# Designing a minibinder for a bacterial dehydratase

The target was a 3-hydroxyacyl-ACP dehydratase from an unclassified member of the Bacteroidota, possibly one domain of a larger protein.

Target sequence: MLIENLFNIINKQKIAEGEFLINFNCNSKHIIFEGHFSNKPILPGVTMVQFVRESIEMLYNKKIKLISSKTVKFIHIIDPRIEQNLVLELKINYTDNNVYETRAIIKNDTTTFFQMRGNYAEF

Starting binder, 91 residues: DKKIKEKIFIIISRVADKKAREEGEFDADDFKYDDALEKKAKKLKKKLIKNNEKLSKEEIEEQIKEFIKSNAGSNGKNYFLVAAPLLLLLS

In silico complex, binder last:
């Protein structure tokens, strides 16, 4: 997993069929933050897109690729030094065409940081 | 090798995010997977892995920047769309 040294998964909870909560934080000392940015670390947006894909692969034990996405929004920056209890909320509808229709939100108790809708296919 | 894949992941993530933030508010456009782009990404991955011991960090970064820039066109918001196939190939 490319995110293994960047994202620390605290726990995973299945709350309904196709619905999951993943509690996590980020390694604020990760080399990715060197130069991103010099006055304060900010979690790069593309790493959140990657975290969604790798989380689905982990939950379903499959290899998948993103085939389309809509409404990918980076609503609020994430400082890995401050955010210690982040939640990835996944809502996944697995279709008859072997597509994982996914809604993903990254949030804490008060703030939504990221959201996307994506379709993934097995490969 | 896993270490070179992690280095490439870090570089892709920084390049894509920096360009998008320089252009202001930060919503990515709708994306549909393009087989031609995936083929180009596979070619770049093979080149970087084959030459990993011969290439400096700066040379790897420049090749990734060139790939993203050339395939994203004039719209920096598309950098995320171009980065996704590269990340897929590294996992």
């Amino acid at each position: 997993m490319l995110i293994e040294n960047l994202f620390n998964i605290i726990n995973k909870q299945k709350i309904a069929e196709g619905e999951f909560l993943i509690n996590f934080n980020c390694n604020s000392k990760h080399i990715i933050f060197e130069g991103h940015f010099s006055n304060k670390p900010i979690l790069p947006g593309v790493t959140m897109v990657q975290f969604v894909r790798e989380s689905i692969e982990m939950l379903y034990n499959k290899k998948i690729k993103l085939i389309s996405s809509k409404t990918v929004k980076f609503i609020h920056i994430i400082d890995p030094r401050i955010e210690q209890n982040l939640v990835l909320e996944l809502k996944i509808n697995y279709t008859d065409n072997n597509v994982y229709e996914t809604r993903a939100i990254i949030k804490n108790d008060t703030t939504t940081f990221f959201q996307m809708r994506g379709n993934y296919a097995e490969f | 090798d896993k270490k070179i894949k992690e280095k490439i992941f870090i570089i892709i993530s920084r390049v894509a995010d920096k360009k998008a933030r320089e252009e202001g508010e930060f919503d990515a456009d709708d994306f549909k997977y393009d087989d031609a782009l995936e083929k180009k990404a596979k070619k770049l991955k093979k080149k970087l892995i084959k030459n990993n011991e011969k290439l400096s960090k700066e040379e790897i970064e420049e090749q990734i920047k060139e790939f993203i820039k050339s395939n994203a066109g004039s719209n920096g918001k598309n950098y995320f769309l171009v980065a996704a196939p590269l990340l897929l190939l590294l996992s």

The site on the target included the N-terminal residues, a pair of isoleucines (Ile31 and Ile32), loop residues His36 and Phe37, a helix running from Gly45 through Glu57, and a strand edge around Ile67 to Phe74. The binder met it with its first helix, an extended segment from Phe26 to Tyr33, and its C-terminal region.

All structures and binding effects here were predicted by computation, and none was measured. Each variant was made from the best design so far, called the reference, and compared with it.

## The first helix and the C-terminal helix

Against the starting reference, tyrosine in place of Asp17 with phenylalanine in place of Leu88 was predicted to lose heavily on binding. Asp17 had hydrogen-bonded to the target's His36 and Gly45 backbone, while Leu88 had rested against target Arg53, Lys65 and Phe123. No reliable complex emerged. Either ring might have crowded its site, but their effects could not be separated.

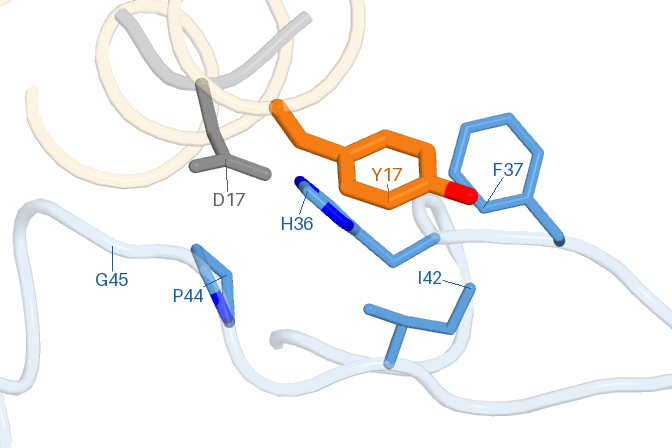
Tyrosine (new, orange) in place of Asp17 (old, gray), near target His36, Pro44 and Gly45 (blue). Only one of the repeated predictions is pictured each time, with dashes for its possible hydrogen bonds; the discussion ignores those that don't recur across predictions.

With methionine in place of Lys2, aspartate in place of Ser13, isoleucine in place of Phe26 and alanine in place of Ser91, the complex was expected to be far less stable. The original residues had, respectively, formed a salt bridge with target Glu4, touched Pro44, lain against Phe74 and hydrogen-bonded to Arg53. The variant had no dependable pose, leaving the cause open.

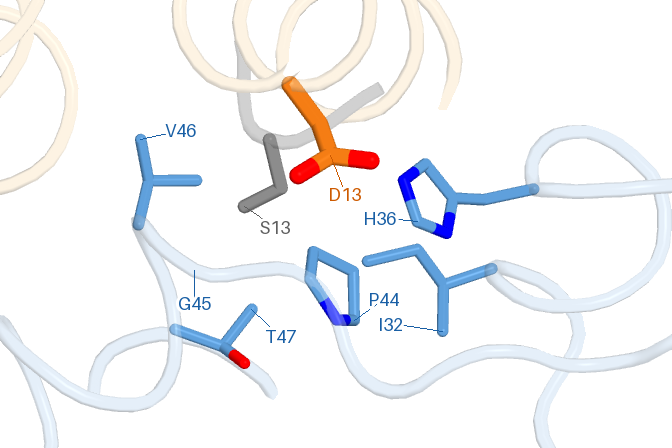
Aspartate in place of Ser13, near target Pro44, Val46 and Thr47.

Glutamine in place of Leu88 appeared inconsequential for predicted binding. It kept contact with the target's Arg53 and Lys65 but lost Phe123, so this reference seemed to tolerate a polar side chain there.

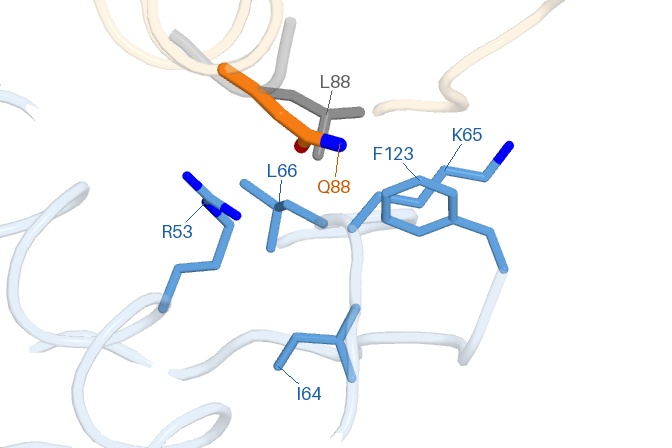
Glutamine in place of Leu88, near target Arg53, Lys65 and Phe123.

Methionine in place of Leu81 made the modelled binder hold the target no differently. Both side chains only grazed target Ser69, suggesting that the position contributed little in this pose.

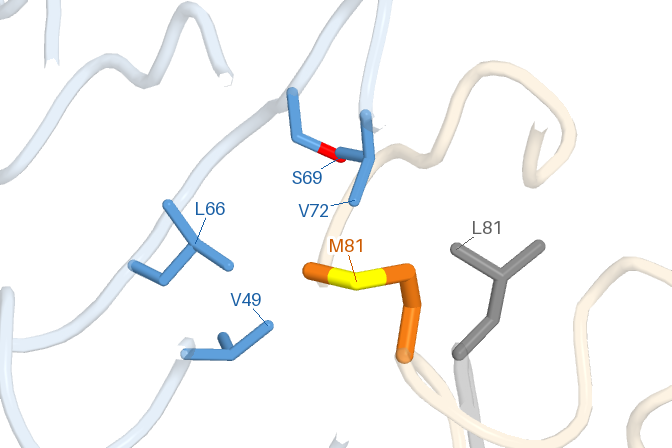
Methionine in place of Leu81, near target Val49, Ser69 and Val72.

Against the reference, glutamate in place of Leu87 was predicted to lose by a wide margin. Leucine had covered the target's Val46 and Gln50, and the variant found no convincing pose. A carboxylate gives up favorable hydration when pressed against a valine, which probably made it a poor fit.

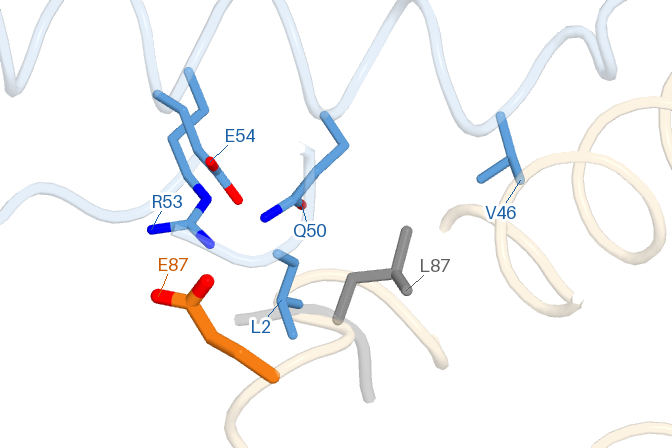
Glutamate in place of Leu87, laid onto the reference's pose near target Val46 and Gln50.

Once the binder acquired glutamate in place of Asp17, the computed complex was far more stable. Glutamate kept the hydrogen bond to the target's Gly45 backbone and, though no longer hydrogen-bonded to His36, lay against both that ring and Phe37. Elsewhere, the pairing with the target strand shifted and binder Leu81 reached target Val49. The extra methylene may have let the binder settle better while keeping its backbone anchor. This variant became the reference.

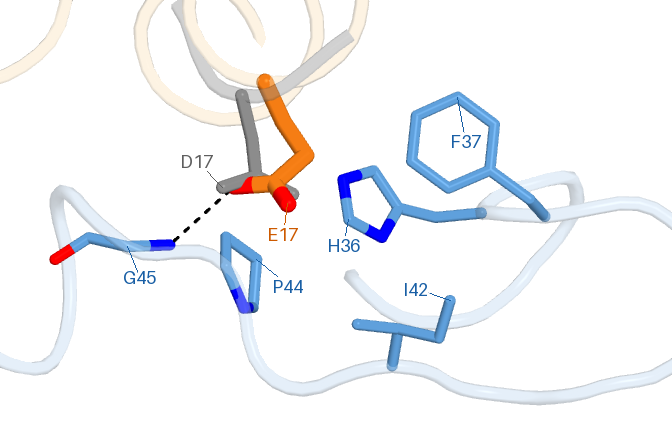
Glutamate in place of Asp17, near target His36, Phe37 and Gly45.

Aspartate in place of Ser13, now alone, appeared highly detrimental to predicted binding. Serine had fitted against the target's Pro44 and Val46, and no trustworthy complex formed with aspartate. That nonpolar spot seemed unable to accept a larger, charged group, which may also have hurt the earlier variant carrying this change.

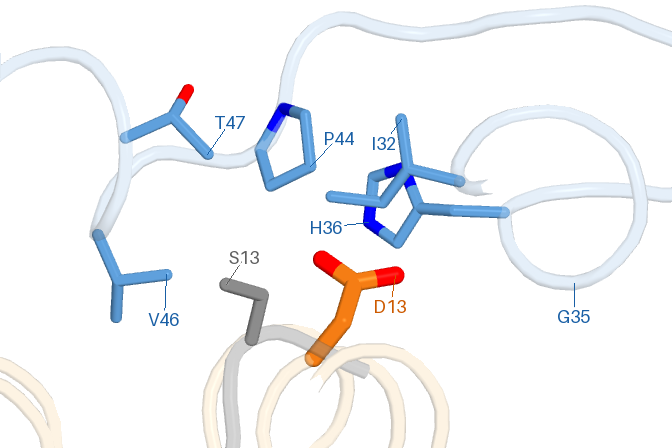
Aspartate in place of Ser13, near target His36, Pro44 and Val46.

## The C-terminus and the target's helix

Isoleucine in place of Leu87 with aspartate in place of Ser91 made the binder bind better in the prediction. Isoleucine only brushed the target's Val46 and Gln50, while aspartate turned a hydrogen bond with target Arg53 into a salt bridge, despite the like charges of target Glu54 and Glu57 nearby. The salt bridge was a plausible contributor, but neither change was tested alone. Both entered the reference.

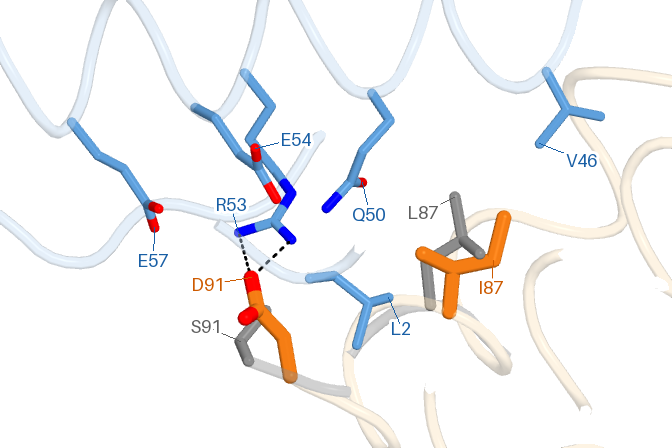
Aspartate in place of Ser91 and isoleucine in place of Leu87, near target Val46, Gln50 and Arg53.

Against this newer reference, glutamine in place of Leu88 was predicted to lose on binding. It again gave up target Phe123, and a new hydrogen bond to the target's Leu66 backbone evidently did not compensate. Since the same change had been neutral earlier, the value of leucine seemed to depend on its surroundings.

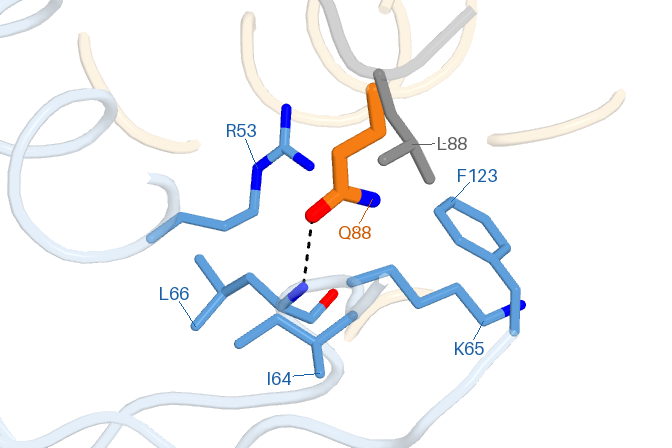
Glutamine in place of Leu88, near target Lys65, Leu66 and Phe123.

With methionine in place of Ile87, the complex was expected to be less stable. Methionine made fuller contact with the target's Val46 and Gln50, but binder Phe9 lost target Thr47, and binder Lys2 no longer lay against target Glu4. Filling this space may have displaced the first helix.

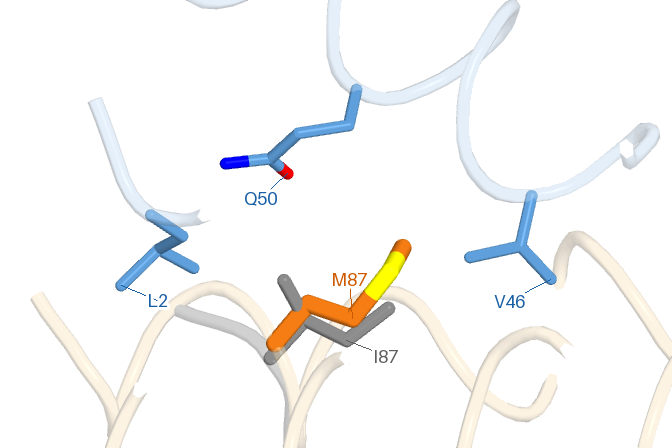
Methionine in place of Ile87, near target Leu2, Val46 and Gln50.

## The strand edge and its neighbors

Tryptophan in place of Phe31 appeared beneficial to modelled binding. In the reference, phenylalanine had offered only a backbone hydrogen bond to target Ser69. Tryptophan kept that bond and spread over the target's Leu66, Ser68 and Ser69, so its broader ring presumably covered surface that the smaller one missed. The change was carried forward.

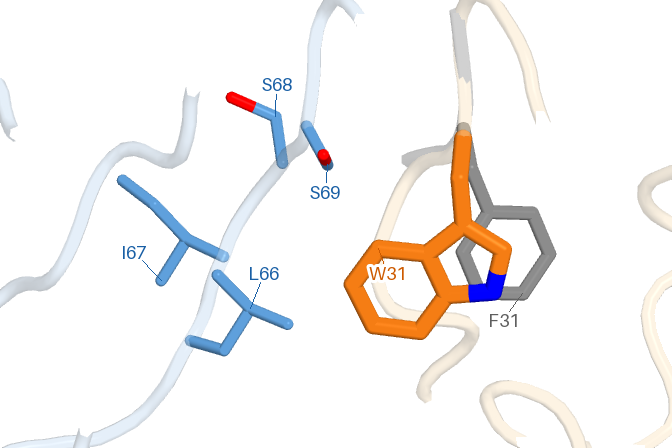
Tryptophan in place of Phe31, near target Leu66, Ser68 and Ser69.

Phenylalanine in place of Trp31 with serine in place of Asp91, both reversions, made predicted binding far worse. The ring's contacts with the target strand disappeared, and salt bridges to target Arg53 and Lys63 gave way to a hydrogen bond with Arg53. Tryptophan's benefit had already been isolated, and the size of this loss hinted that aspartate mattered too.

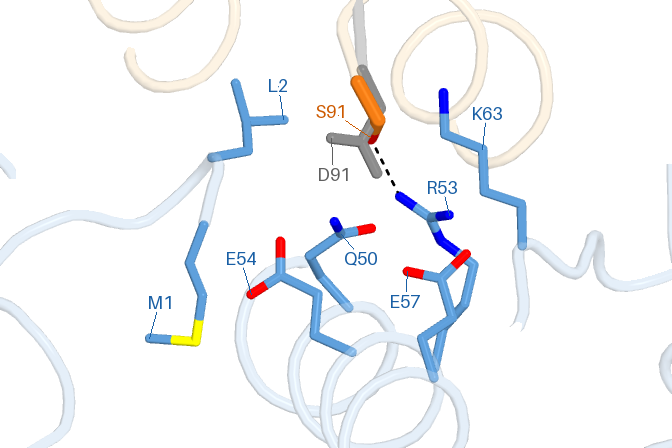
Serine in place of Asp91, near target Arg53, Glu54, Glu57 and Lys63.

Against the reference, methionine in place of Leu81 was predicted to lose badly. Leucine now rested on target Val49, whereas methionine reached toward target Leu66 and Val72, and binder Trp31 lost its packing against target Ser69. This once neutral change may have become costly because the position was now engaged and shared Leu66 with the tryptophan.

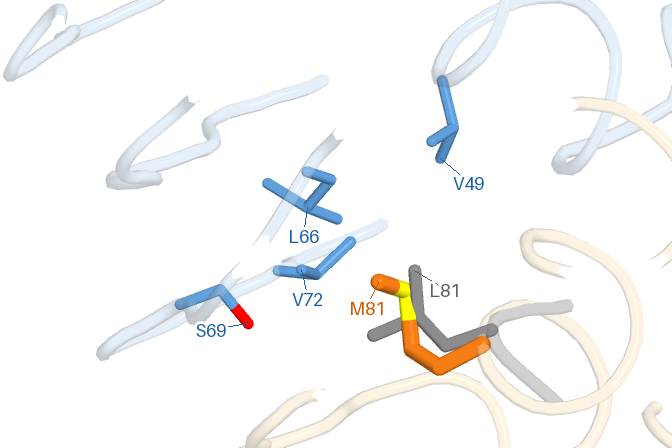
Methionine in place of Leu81, near target Val49, Leu66 and Val72.

## The first helix and the paired strand

With methionine in place of Phe9 and glutamine in place of Lys32, the modelled complex was much less stable. Phenylalanine had spanned the target's Leu2, Ile3, Val46, Thr47 and Gln50, and methionine failed to reach Val46 and Thr47. Binder position 32 hardly met the target either way, making the lost ring the likelier, though unproven, cause.

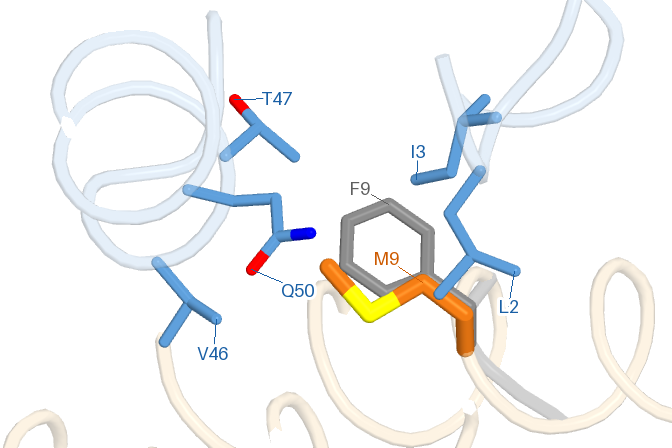
Methionine in place of Phe9, near target Leu2, Ile3, Val46 and Thr47.

Leucine in place of Arg14, glutamate in place of Asp27, valine in place of Tyr33 and tyrosine in place of Phe80 together appeared beneficial to predicted binding. Leucine lost arginine's hydrogen bonds to the target backbone but still lay against Ile32 and His36. Glutamate stayed beside target Lys73, valine kept the backbone pairing with Ile67, and tyrosine stayed on Gly45 and Phe74, though each shed a contact.

Meanwhile, binder Phe26 regained a backbone hydrogen bond to target Phe74, and binder Asp29 gained a hydrogen bond to target Thr71. Better strand pairing may have explained the gain, but no single change could be credited. The whole set joined the reference.

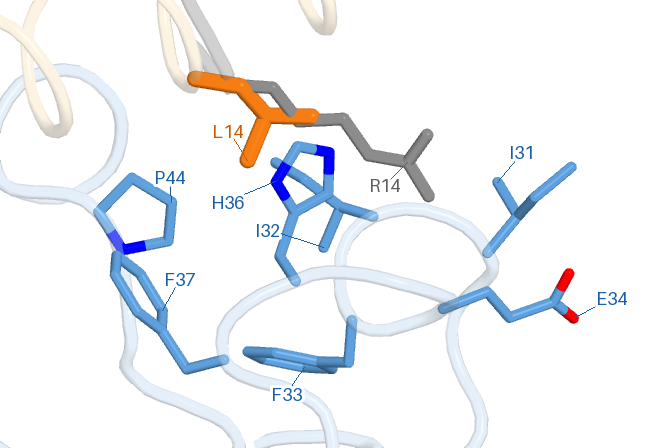
Leucine in place of Arg14, near target Ile32, Glu34 and His36.

Tyrosine in place of Phe9 with tyrosine in place of Arg21 made the binder bind much worse by computation, with no credible pose. Phe9 had occupied a largely nonpolar patch, and Arg21 had lain against target Phe37. Burying a hydroxyl at position 9 could have been costly, although the other change might also have been responsible.

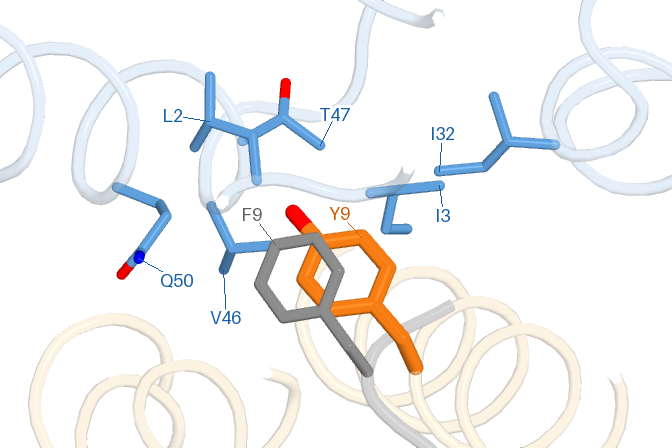
Tyrosine in place of Phe9, near target Leu2, Ile3, Val46 and Thr47.

Against the reference, tyrosine in place of Glu6 was predicted to lose heavily. Glutamate had touched target Ile3 and hydrogen-bonded to the Glu4 backbone, whereas tyrosine engaged target His30. Binder Phe9 lost target Val46 and binder Ser13 lost target Pro44, suggesting that the new contact came at the expense of the helix's fit.

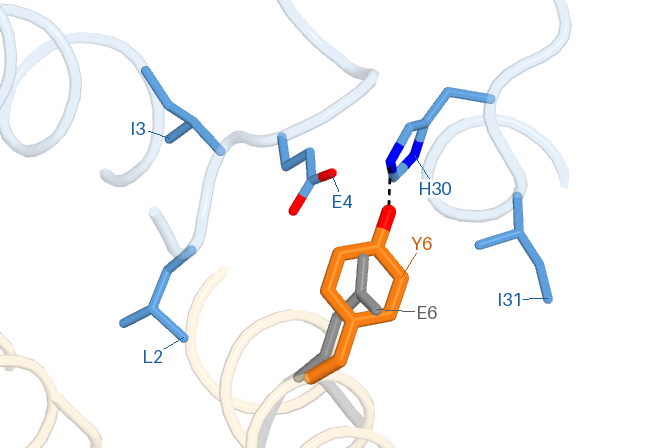
Tyrosine in place of Glu6, near target Ile3, Glu4 and His30.

With arginine in place of Ile10, proline in place of Glu27, phenylalanine in place of Val33 and histidine in place of Tyr80, the complex was expected to be far less stable. Arginine lost target Ile3 and proline lost target Lys73, while phenylalanine and histidine added contacts. The binder's Phe26 and Ala28 both lost their backbone bonds to the target strand. Proline, with its constrained backbone, may have distorted the pairing between them, but it was not tested alone.

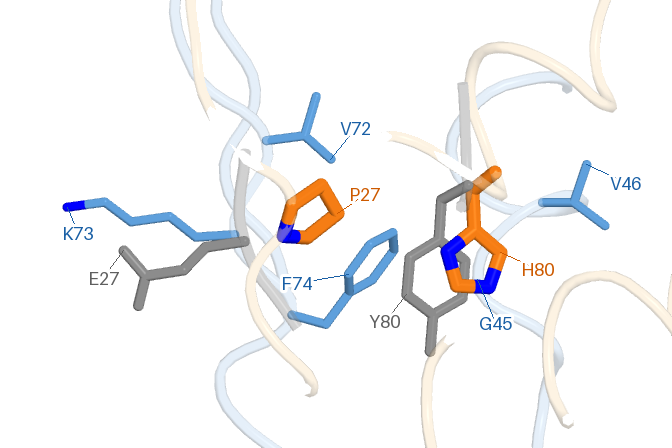
Histidine in place of Tyr80 and proline in place of Glu27, near target Val72, Lys73 and Phe74.

Aspartate in place of Glu6, glutamate in place of Leu14, tyrosine in place of Phe26 and phenylalanine in place of Glu38 appeared strongly detrimental to predicted binding. Aspartate lost the backbone bond to target Glu4 and sat near its like charge, while the new glutamate left target Ile32 for Gly35 and His36. Tyrosine added packing on target Phe74, and phenylalanine made no lasting contact. The helix changes looked the likelier causes, though neither was isolated.

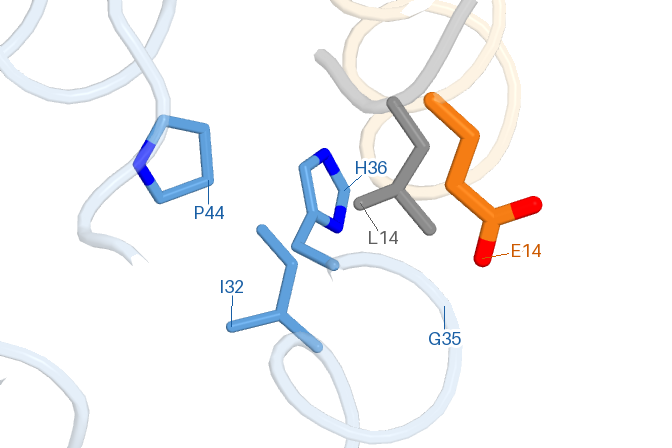
Glutamate in place of Leu14, near target Ile32, Gly35 and His36.

## What the target asked of a binder

The best design carried Leu14, Glu17, Glu27, Trp31, Val33, Tyr80, Ile87 and Asp91. It was predicted to bind far better than the start, with a confidently modelled interface.

Final binder: DKKIKEKIFIIISLVAEKKAREEGEFEADDWKVDDALEKKAKKLKKKLIKNNEKLSKEEIEEQIKEFIKSNAGSNGKNYYLVAAPLILLLD

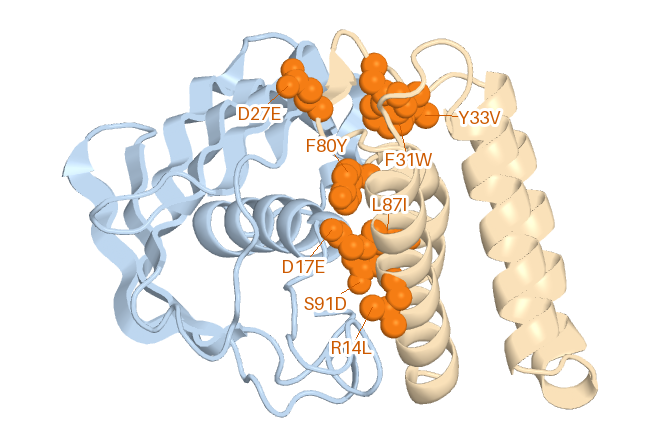
The final complex, with the target pale blue, the binder pale orange and side chains differing from the start as orange spheres.

Along the binder's first helix, the predictions favored glutamates at 6 and 17 to hydrogen-bond with the target backbone at Glu4 and Gly45. Between them, they favored phenylalanine at 9 on the patch around target Leu2 and Val46, and a small, uncharged residue at 13 against target Pro44. Nonpolar side chains at 10 and 14 covered target Ile32, though neither position was tested alone.

At the target's strand edge, they favored backbone pairing from binder positions 26 to 33, with tryptophan at 31 over target Leu66 and Ser68. Toward the C-terminus, they favored leucines at 81 and 88 against target Val49 and Phe123, a branched nonpolar residue at 87, and probably an acid at 91 facing target Arg53.

The predictions argued against acids at 13 or 87, tyrosine at 6 and, in the more developed interface, methionine at 81 or 87 and glutamine at 88. With less certainty, they also discouraged replacing Phe9 or putting proline in the paired strand.